Editing a helical minibinder against a Flavobacteriaceae DUF4138 domain-containing protein

Target sequence: MKQFLFAACLLAFFSVQAQDNHVDRVQIGDQLVLGAPSGSHYKHVDVPRKNFIIKRGGIANLSALVNESVTITDISYGKTSLVTFKRTDGKKFFRVYKTLTARLNEAVDAGEVKIPDGTNMLP

Starting binder: SGESEKEKEEEKRYLIRDIQMLTRKIFAYMAAGDSPESRKRIAIYKKQLLKIAKKVGEPAIIAAVLAVVAL

Backbone model:
């Protein structure tokens, strides 16, 4: 009985600590949803310039990112938590880029990336 | 320069925080019981721990991370 109460208190404590750092809510393989840019362009999602997309033979339709389901392929931890992701459907962004990156904490705070409810919940 | 060294020390503090967070997640999944999902998540966290420990580059941190990974 006392051991379960101690474990429950530790888990609640860790849950509160995780609230301030969005990267703690995700892992490689988890899905995210891209939102709209927070300004005239994405500020925290690194989207190539339209002329570079076209130069590579791509289609520079930035509105296609909105509501796109993406899957995390890598996380670079540190002061800036950079996530790398691919489209969940396996297609390339703008027909030419396999992955894009985002500064996850800032992107979530700005509404440019959404973490679906129930992501990375402990069993 | 002094500015560059200060930035490296600050980055190291964030990386140590991330090591602590990943270690806590490993222990939480181990305590939750053995399952295919728990094994998959633990394996991912162990790989990330090794990557971060190498980036920090301090022998004591590397040794501690290796001990966690061996569980």
């Amino acid at each position: 009985m006392k051991q379960f109460l101690f474990a429950a208190c530790l888990l609640a404590f860790f849950s509160v600590q995780a609230q301030d750092n969005h990267v703690d809510r995700v892992q490689i393989g988890d899905q995210l949803v891209l939102g709209a840019p927070s300004g005239s362009h994405y500020k925290h999602v690194d989207v190539p310039r339209k002329n570079f997309i076209i130069k590579r033979g791509g289609i520079a339709n930035l509105s296609a990112l909105v509501n796109e389901s993406v899957t995390i392929t890598d996380i670079s931890y540190g002061k800036t938590s950079l996530v790398t992701f691919k489209r969940t459907d396996g297609k390339k962004f703008f027909r030419v880029y396999k992955t894009l990156t985002a500064r996850l904490n800032e992107a979530v705070d700005a509404g440019e990336v959404k973490i679906p409810d129930g992501t990375n919940m402990l069993p | 320069s002094g500015e560059s060294e200060k930035e490296k020390e600050e980055e190291k503090r964030y990386l140590i925080r991330d090591i602590q967070m990943l270690t806590r997640k490993i222990f939480a999944y181990m305590a939750a019981g053995d399952s295919p999902e728990s094994r998959k998540r633990i394996a991912i966290y162990k790989k990330q721990l090794l990557k971060i420990a190498k980036k920090v580059g301090e022998p004591a941190i590397i040794a501690a991370v290796l001990a966690v990974v061996a569980l």

The 71-residue binder met the target with its first two helices. The site centred on the target's strand and loop from Asp74 to Lys79, its stretch from Asp24 to Asp30, and its loop residues Asn120, Leu122 and Pro123. Binding was never measured, and every structure and outcome here was computed.

1. The first mutant had methionine in place of Ala32, which touched target Pro123, and arginine in place of Glu37, which had no lasting target contact. It came out behind the starting design in the prediction. Neither new side chain engaged the target, and binder Tyr29 also lost Pro123, so a small residue may fit better at position 32.

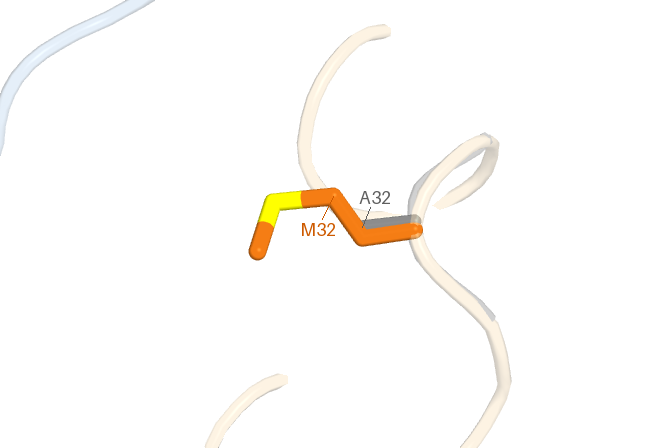
Methionine in place of Ala32, with the old side chain gray and the new orange; target residues, blue in other close-ups, are too distant to appear. Here and below, any dashes link polar atoms that lie close in one sampled model; only those that persist from model to model count as bonds in the text.

2. Asparagine went in place of Glu11, which hydrogen-bonded to the target's Lys79 backbone, and isoleucine in place of Gln48, which lay against target Tyr77. Predicted affinity decreased sharply. The binder could not be placed reliably, leaving no contacts to explain the loss.

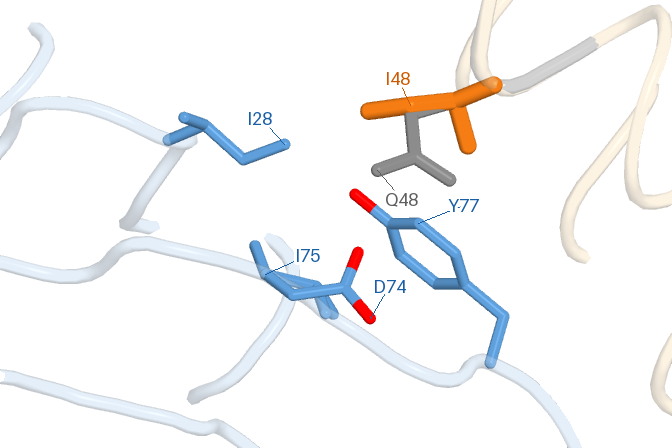
Isoleucine in place of Gln48, with target Ile28, Asp74, Ile75 and Tyr77.

3. This mutant carried asparagine in place of Asp18 and methionine in place of Arg41. Asp18 had touched target Tyr77 and Gly78, close to the like-charged Asp24; Arg41 had touched target Gln27, salt-bridged Asp30 and hydrogen-bonded to Asn120. The predicted effect was negative. The binder shifted, and both positions kept their packing but lost their polar bonds, a plausible cost.

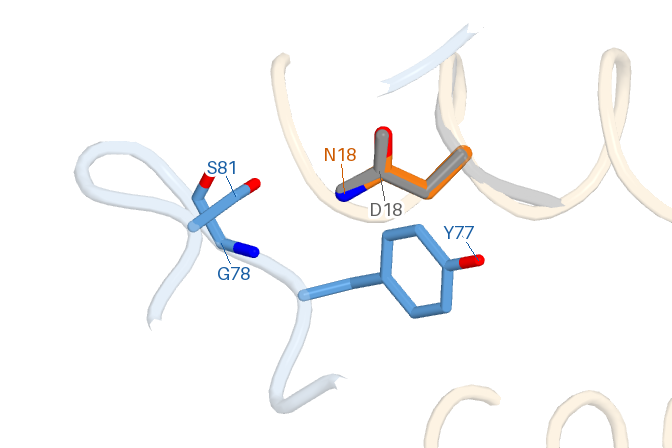
Asparagine in place of Asp18, with target Tyr77, Gly78 and Ser81.

4. Isoleucine in place of Asp18, which bonded to the target's Gly78 backbone, came with tyrosine in place of Ile44, which touched target Ile28. The pair came out far behind in the prediction. Tyr44 added hydrogen bonds to target Asp74 and Ile75, but the binder moved, losing bonds to target Gly78 and Glu10's salt bridge to target Lys79. Those losses may have outweighed the gains.

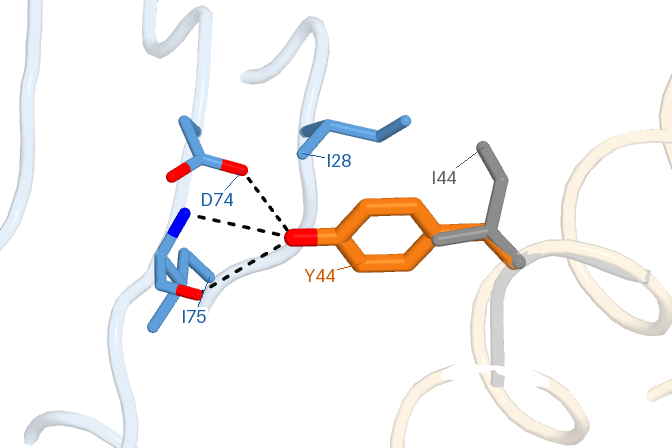
Tyrosine in place of Ile44, with target Ile28, Asp74 and Ile75.

5. Next came arginine in place of Lys25, which bonded to the target's Asp24 backbone, and valine in place of Arg41, the partner of target Gln27, Asp30 and Asn120. A large decrease in predicted affinity followed. Arg25 additionally reached target Val26 and Leu122, but Val41, probably too short, made no lasting contact.

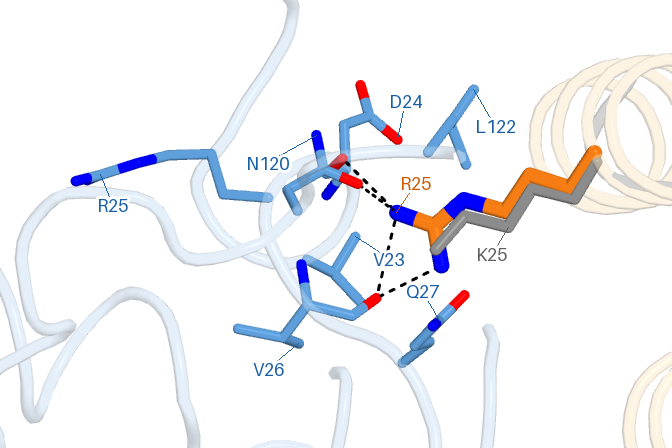
Arginine in place of Lys25, with target Asp24, Val26 and Leu122.

6. Lysine stood in place of Leu15, which rested on target Gly78, and histidine in place of Ile44, which rested on target Ile28. The predicted effect was strongly negative. No dependable binding arrangement emerged; making two hydrophobic contacts more polar may have been costly.

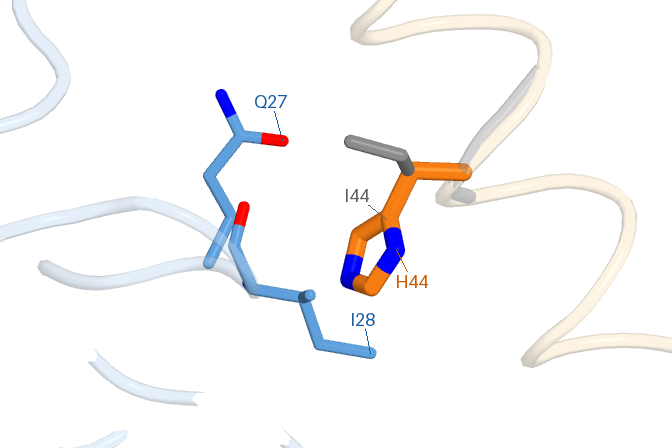
Histidine in place of Ile44, with target Gln27 and Ile28.

7. Tyrosine went in place of both Glu11, which bonded to the target's Lys79 backbone, and Lys51, which salt-bridged target Asp74. In the prediction, this mutant fell far behind. Its position on the target was uncertain, so blaming lost charges or added bulk would be a guess.

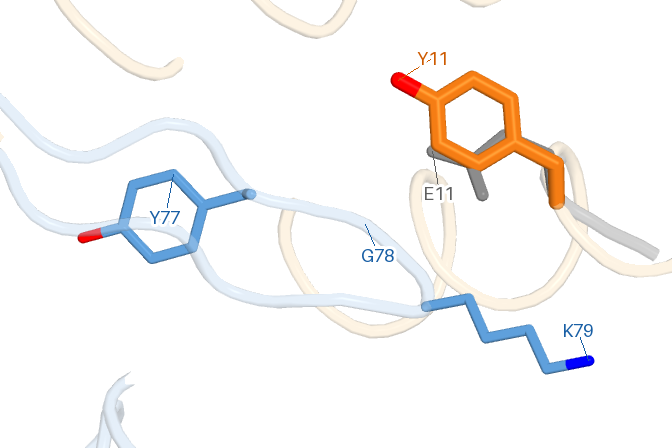
Tyrosine in place of Glu11, with target Tyr77, Gly78 and Lys79.

8. The edits were glycine in place of Tyr14, which covered target Gly78 and Lys79, and methionine in place of Gln48, beside target Tyr77. Predicted affinity decreased steeply, and the binder found no settled position. Glycine removes the ring's packing surface and tends to destabilize helices, either of which could have contributed.

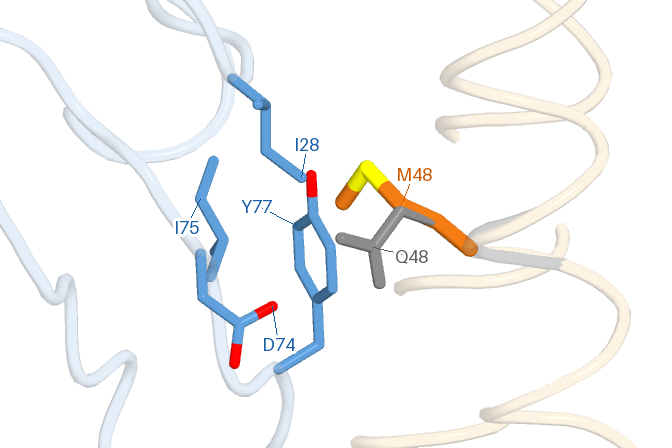
Methionine in place of Gln48, with target Ile28, Asp74, Ile75 and Tyr77.

9. Asparagine in place of Arg24, which touched target Phe14, accompanied isoleucine in place of Gln48, which touched target Tyr77. The prediction put this mutant far behind, without a trustworthy complex. Sharing Ile48 with mutant 2 cast suspicion on that edit, though neither mutant isolated it.

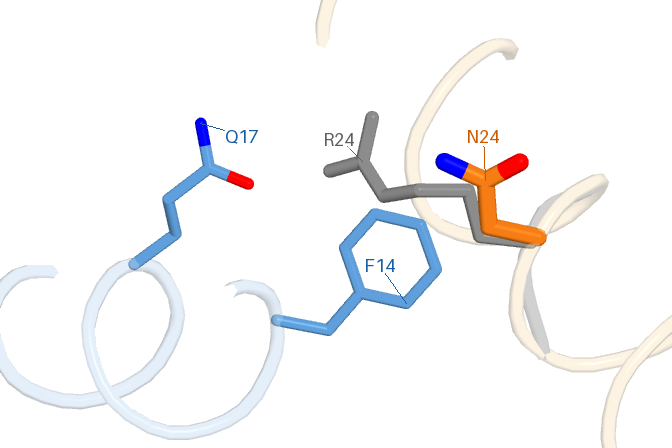
Asparagine in place of Arg24, with target Phe14 and Gln17.

10. Arginine in place of Lys25, the backbone partner of target Asp24, returned with methionine in place of Arg41, which contacted target Gln27, Asp30 and Asn120. Predicted affinity decreased. Arg25 again reached target Val26 and Leu122, but the binder shifted and its Tyr45 lost a hydrogen bond to target Asn120. The setback was smaller than with valine in mutant 5, perhaps because methionine still reached Gln27.

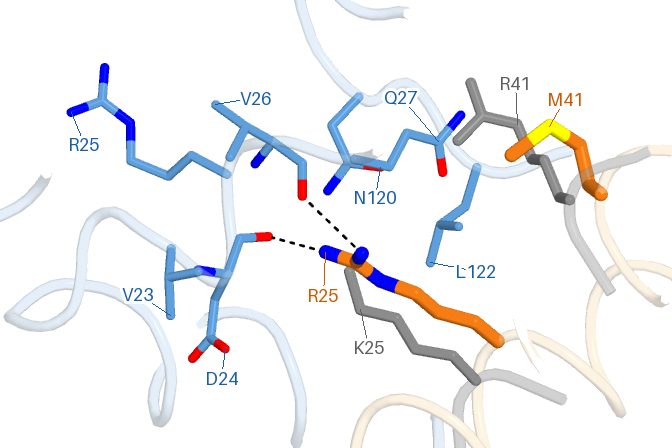
Arginine in place of Lys25 and methionine in place of Arg41, with target Asp24, Val26, Gln27, Asn120 and Leu122.

11. Alanine went in place of Tyr45, which touched target Gln27 and bonded to Asn120, and valine in place of Gln48, next to target Tyr77. The predicted effect was negative. Val48 still met Tyr77, but binder Leu22 no longer did, and Ala45 only grazed Gln27. Thinner packing was a likely cause.

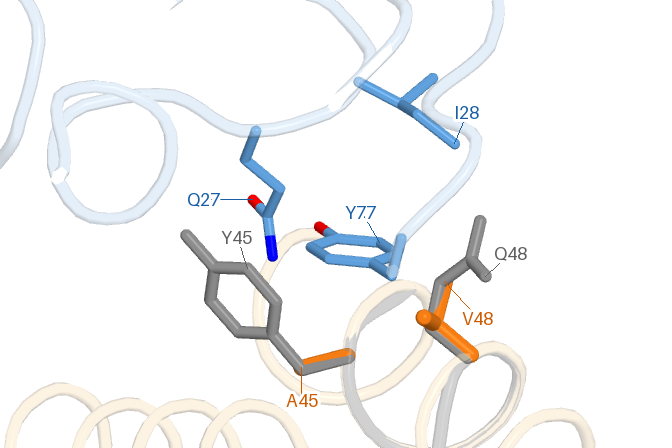
Valine in place of Gln48 and alanine in place of Tyr45, with target Gln27, Ile28 and Tyr77.

12. This mutant had glutamate in place of Tyr14, which lay over target Gly78 and Lys79, and leucine in place of Ala28, which touched target Leu122. It came out far behind in the prediction. Its contacts were too uncertain to interpret, although, as in mutant 8, losing the ring may have mattered.

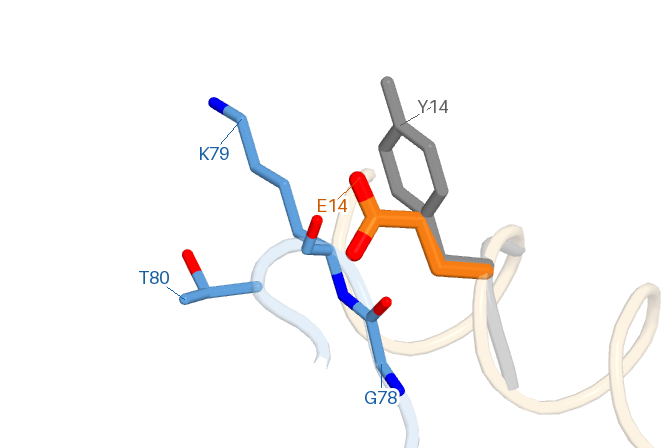
Glutamate in place of Tyr14, with target Gly78, Lys79 and Thr80.

13. Alanine in place of Arg41, which reached target Gln27, Asp30 and Asn120, was paired with isoleucine in place of Gln48, against target Tyr77. Predicted affinity decreased greatly. As with the earlier Ile48 mutants, no reliable placement emerged, though shortening residue 41 could also have been responsible.

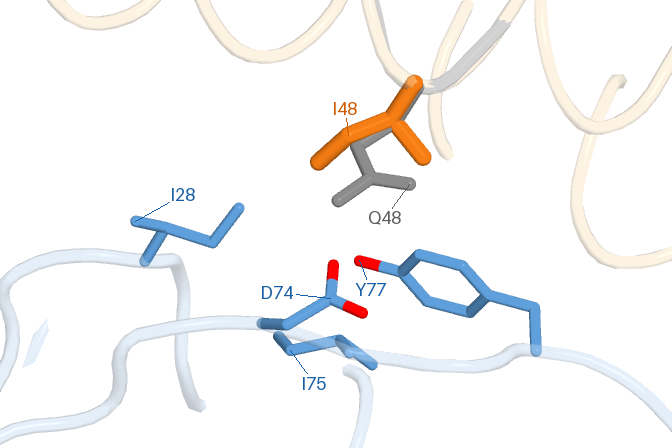
Isoleucine in place of Gln48, shown beside target Ile28, Asp74, Ile75 and Tyr77.

14. Methionine went in place of Arg41 and histidine in place of Tyr45; both old residues had leaned on target Gln27 and bonded to Asn120. The mutant came out ahead in the prediction and became the best design so far, carrying both edits forward. Both new residues lay against Gln27 without bonding to Asn120, while binder Lys25 gained a bond to the target's Val26 backbone and contact with Leu122. Since Met41 had accompanied losses alongside Tyr45, the smaller ring may have let this patch settle better, but histidine was never tested alone.

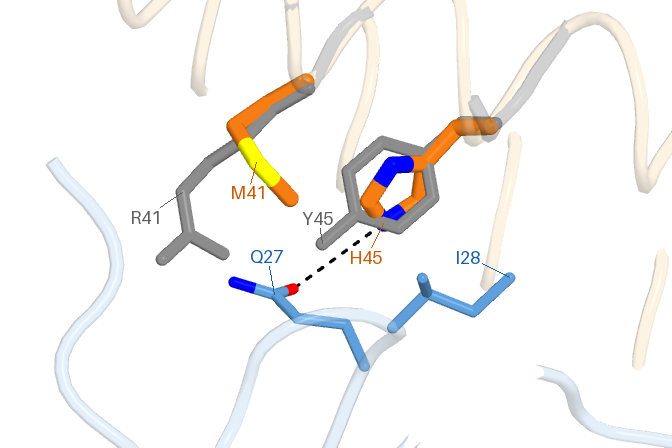
Methionine in place of Arg41 and histidine in place of Tyr45, with target Gln27 and Ile28.

15. That design received serine in place of Leu22, which touched target Tyr77, and isoleucine in place of Lys51, which salt-bridged target Asp74. Against the best design so far, the predicted effect was strongly negative. The complex was poorly defined; lost hydrophobic packing, the lost charge pair or both might explain it.

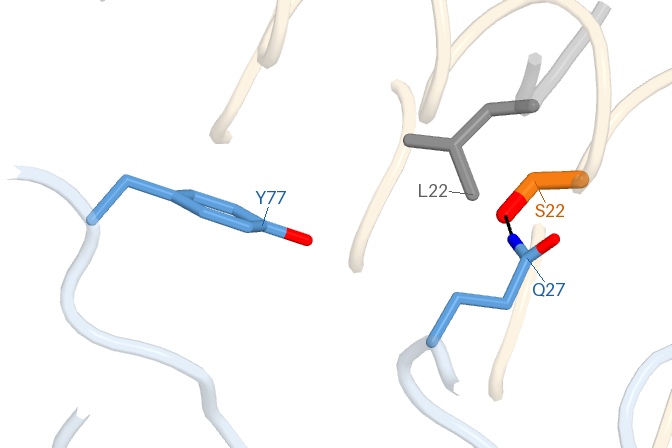
Serine in place of Leu22, with target Gln27 and Tyr77.

16. Mutant 14 was given asparagine in place of Asp18, which contacted target Tyr77 and Gly78 near Asp24, and threonine in place of Ile61, a third-helix residue with no lasting target contact. Predicted affinity increased, and both edits were kept. Asn18 preserved the packing and backbone bond without a negative charge near Asp24. Binder Glu11 gained contact with Gly78, while binder Arg17 lost its bond there. Relief of repulsion was plausible, though Thr61 may have contributed. Asn18 and Met41 had come out behind together in mutant 3, so any benefit apparently depended on His45, Thr61 or both.

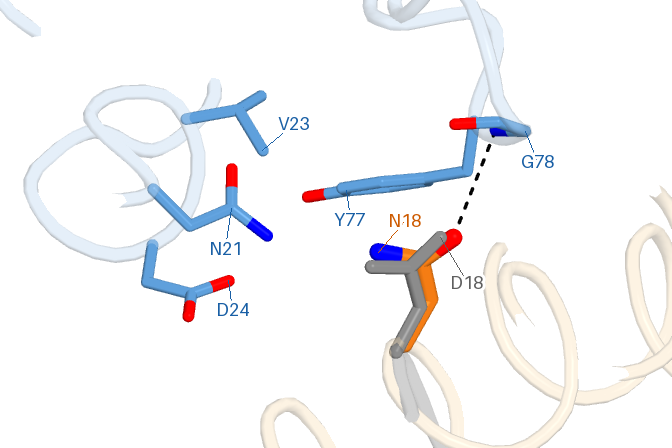
Asparagine in place of Asp18, with target Asp24, Tyr77 and Gly78.

Mutant 16 was the overall best. With Asn18, Met41, His45 and Thr61, it came out far ahead of the start in the prediction, and its interface was modelled with confidence.

Final binder: SGESEKEKEEEKRYLIRNIQMLTRKIFAYMAAGDSPESRKMIAIHKKQLLKIAKKVGEPATIAAVLAVVAL

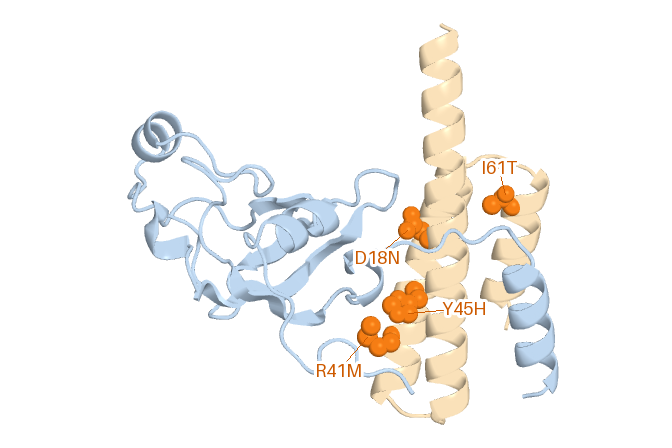
The final complex, with the target pale blue, the binder pale orange and the changed side chains as orange spheres.

The predictions favored a binder that surrounded target Tyr77 with hydrophobic Leu15, Met21, Leu22 and Ile52, alongside Gln48, which also bonded to the target's Ile75 backbone. Along target Gly78 and Lys79, they favored aromatic Tyr14, acidic Glu10 and Glu11, and, in the final combination, a neutral hydrogen-bonding residue at 18. Around target Gln27 and Ile28, they favored Met41 with His45, beside hydrophobic Ile44, while binder Lys25 bonded to the target's backbone at Asp24 and Val26.

They disfavored mutants with short side chains at binder positions 41 or 45, hydrophobic replacements at 18, 48 or 51, polar ones at 15, 22 or 44, no ring at 14, or added bulk at 28 or 32. Because every edit came with another, these preferences describe combinations more securely than single residues.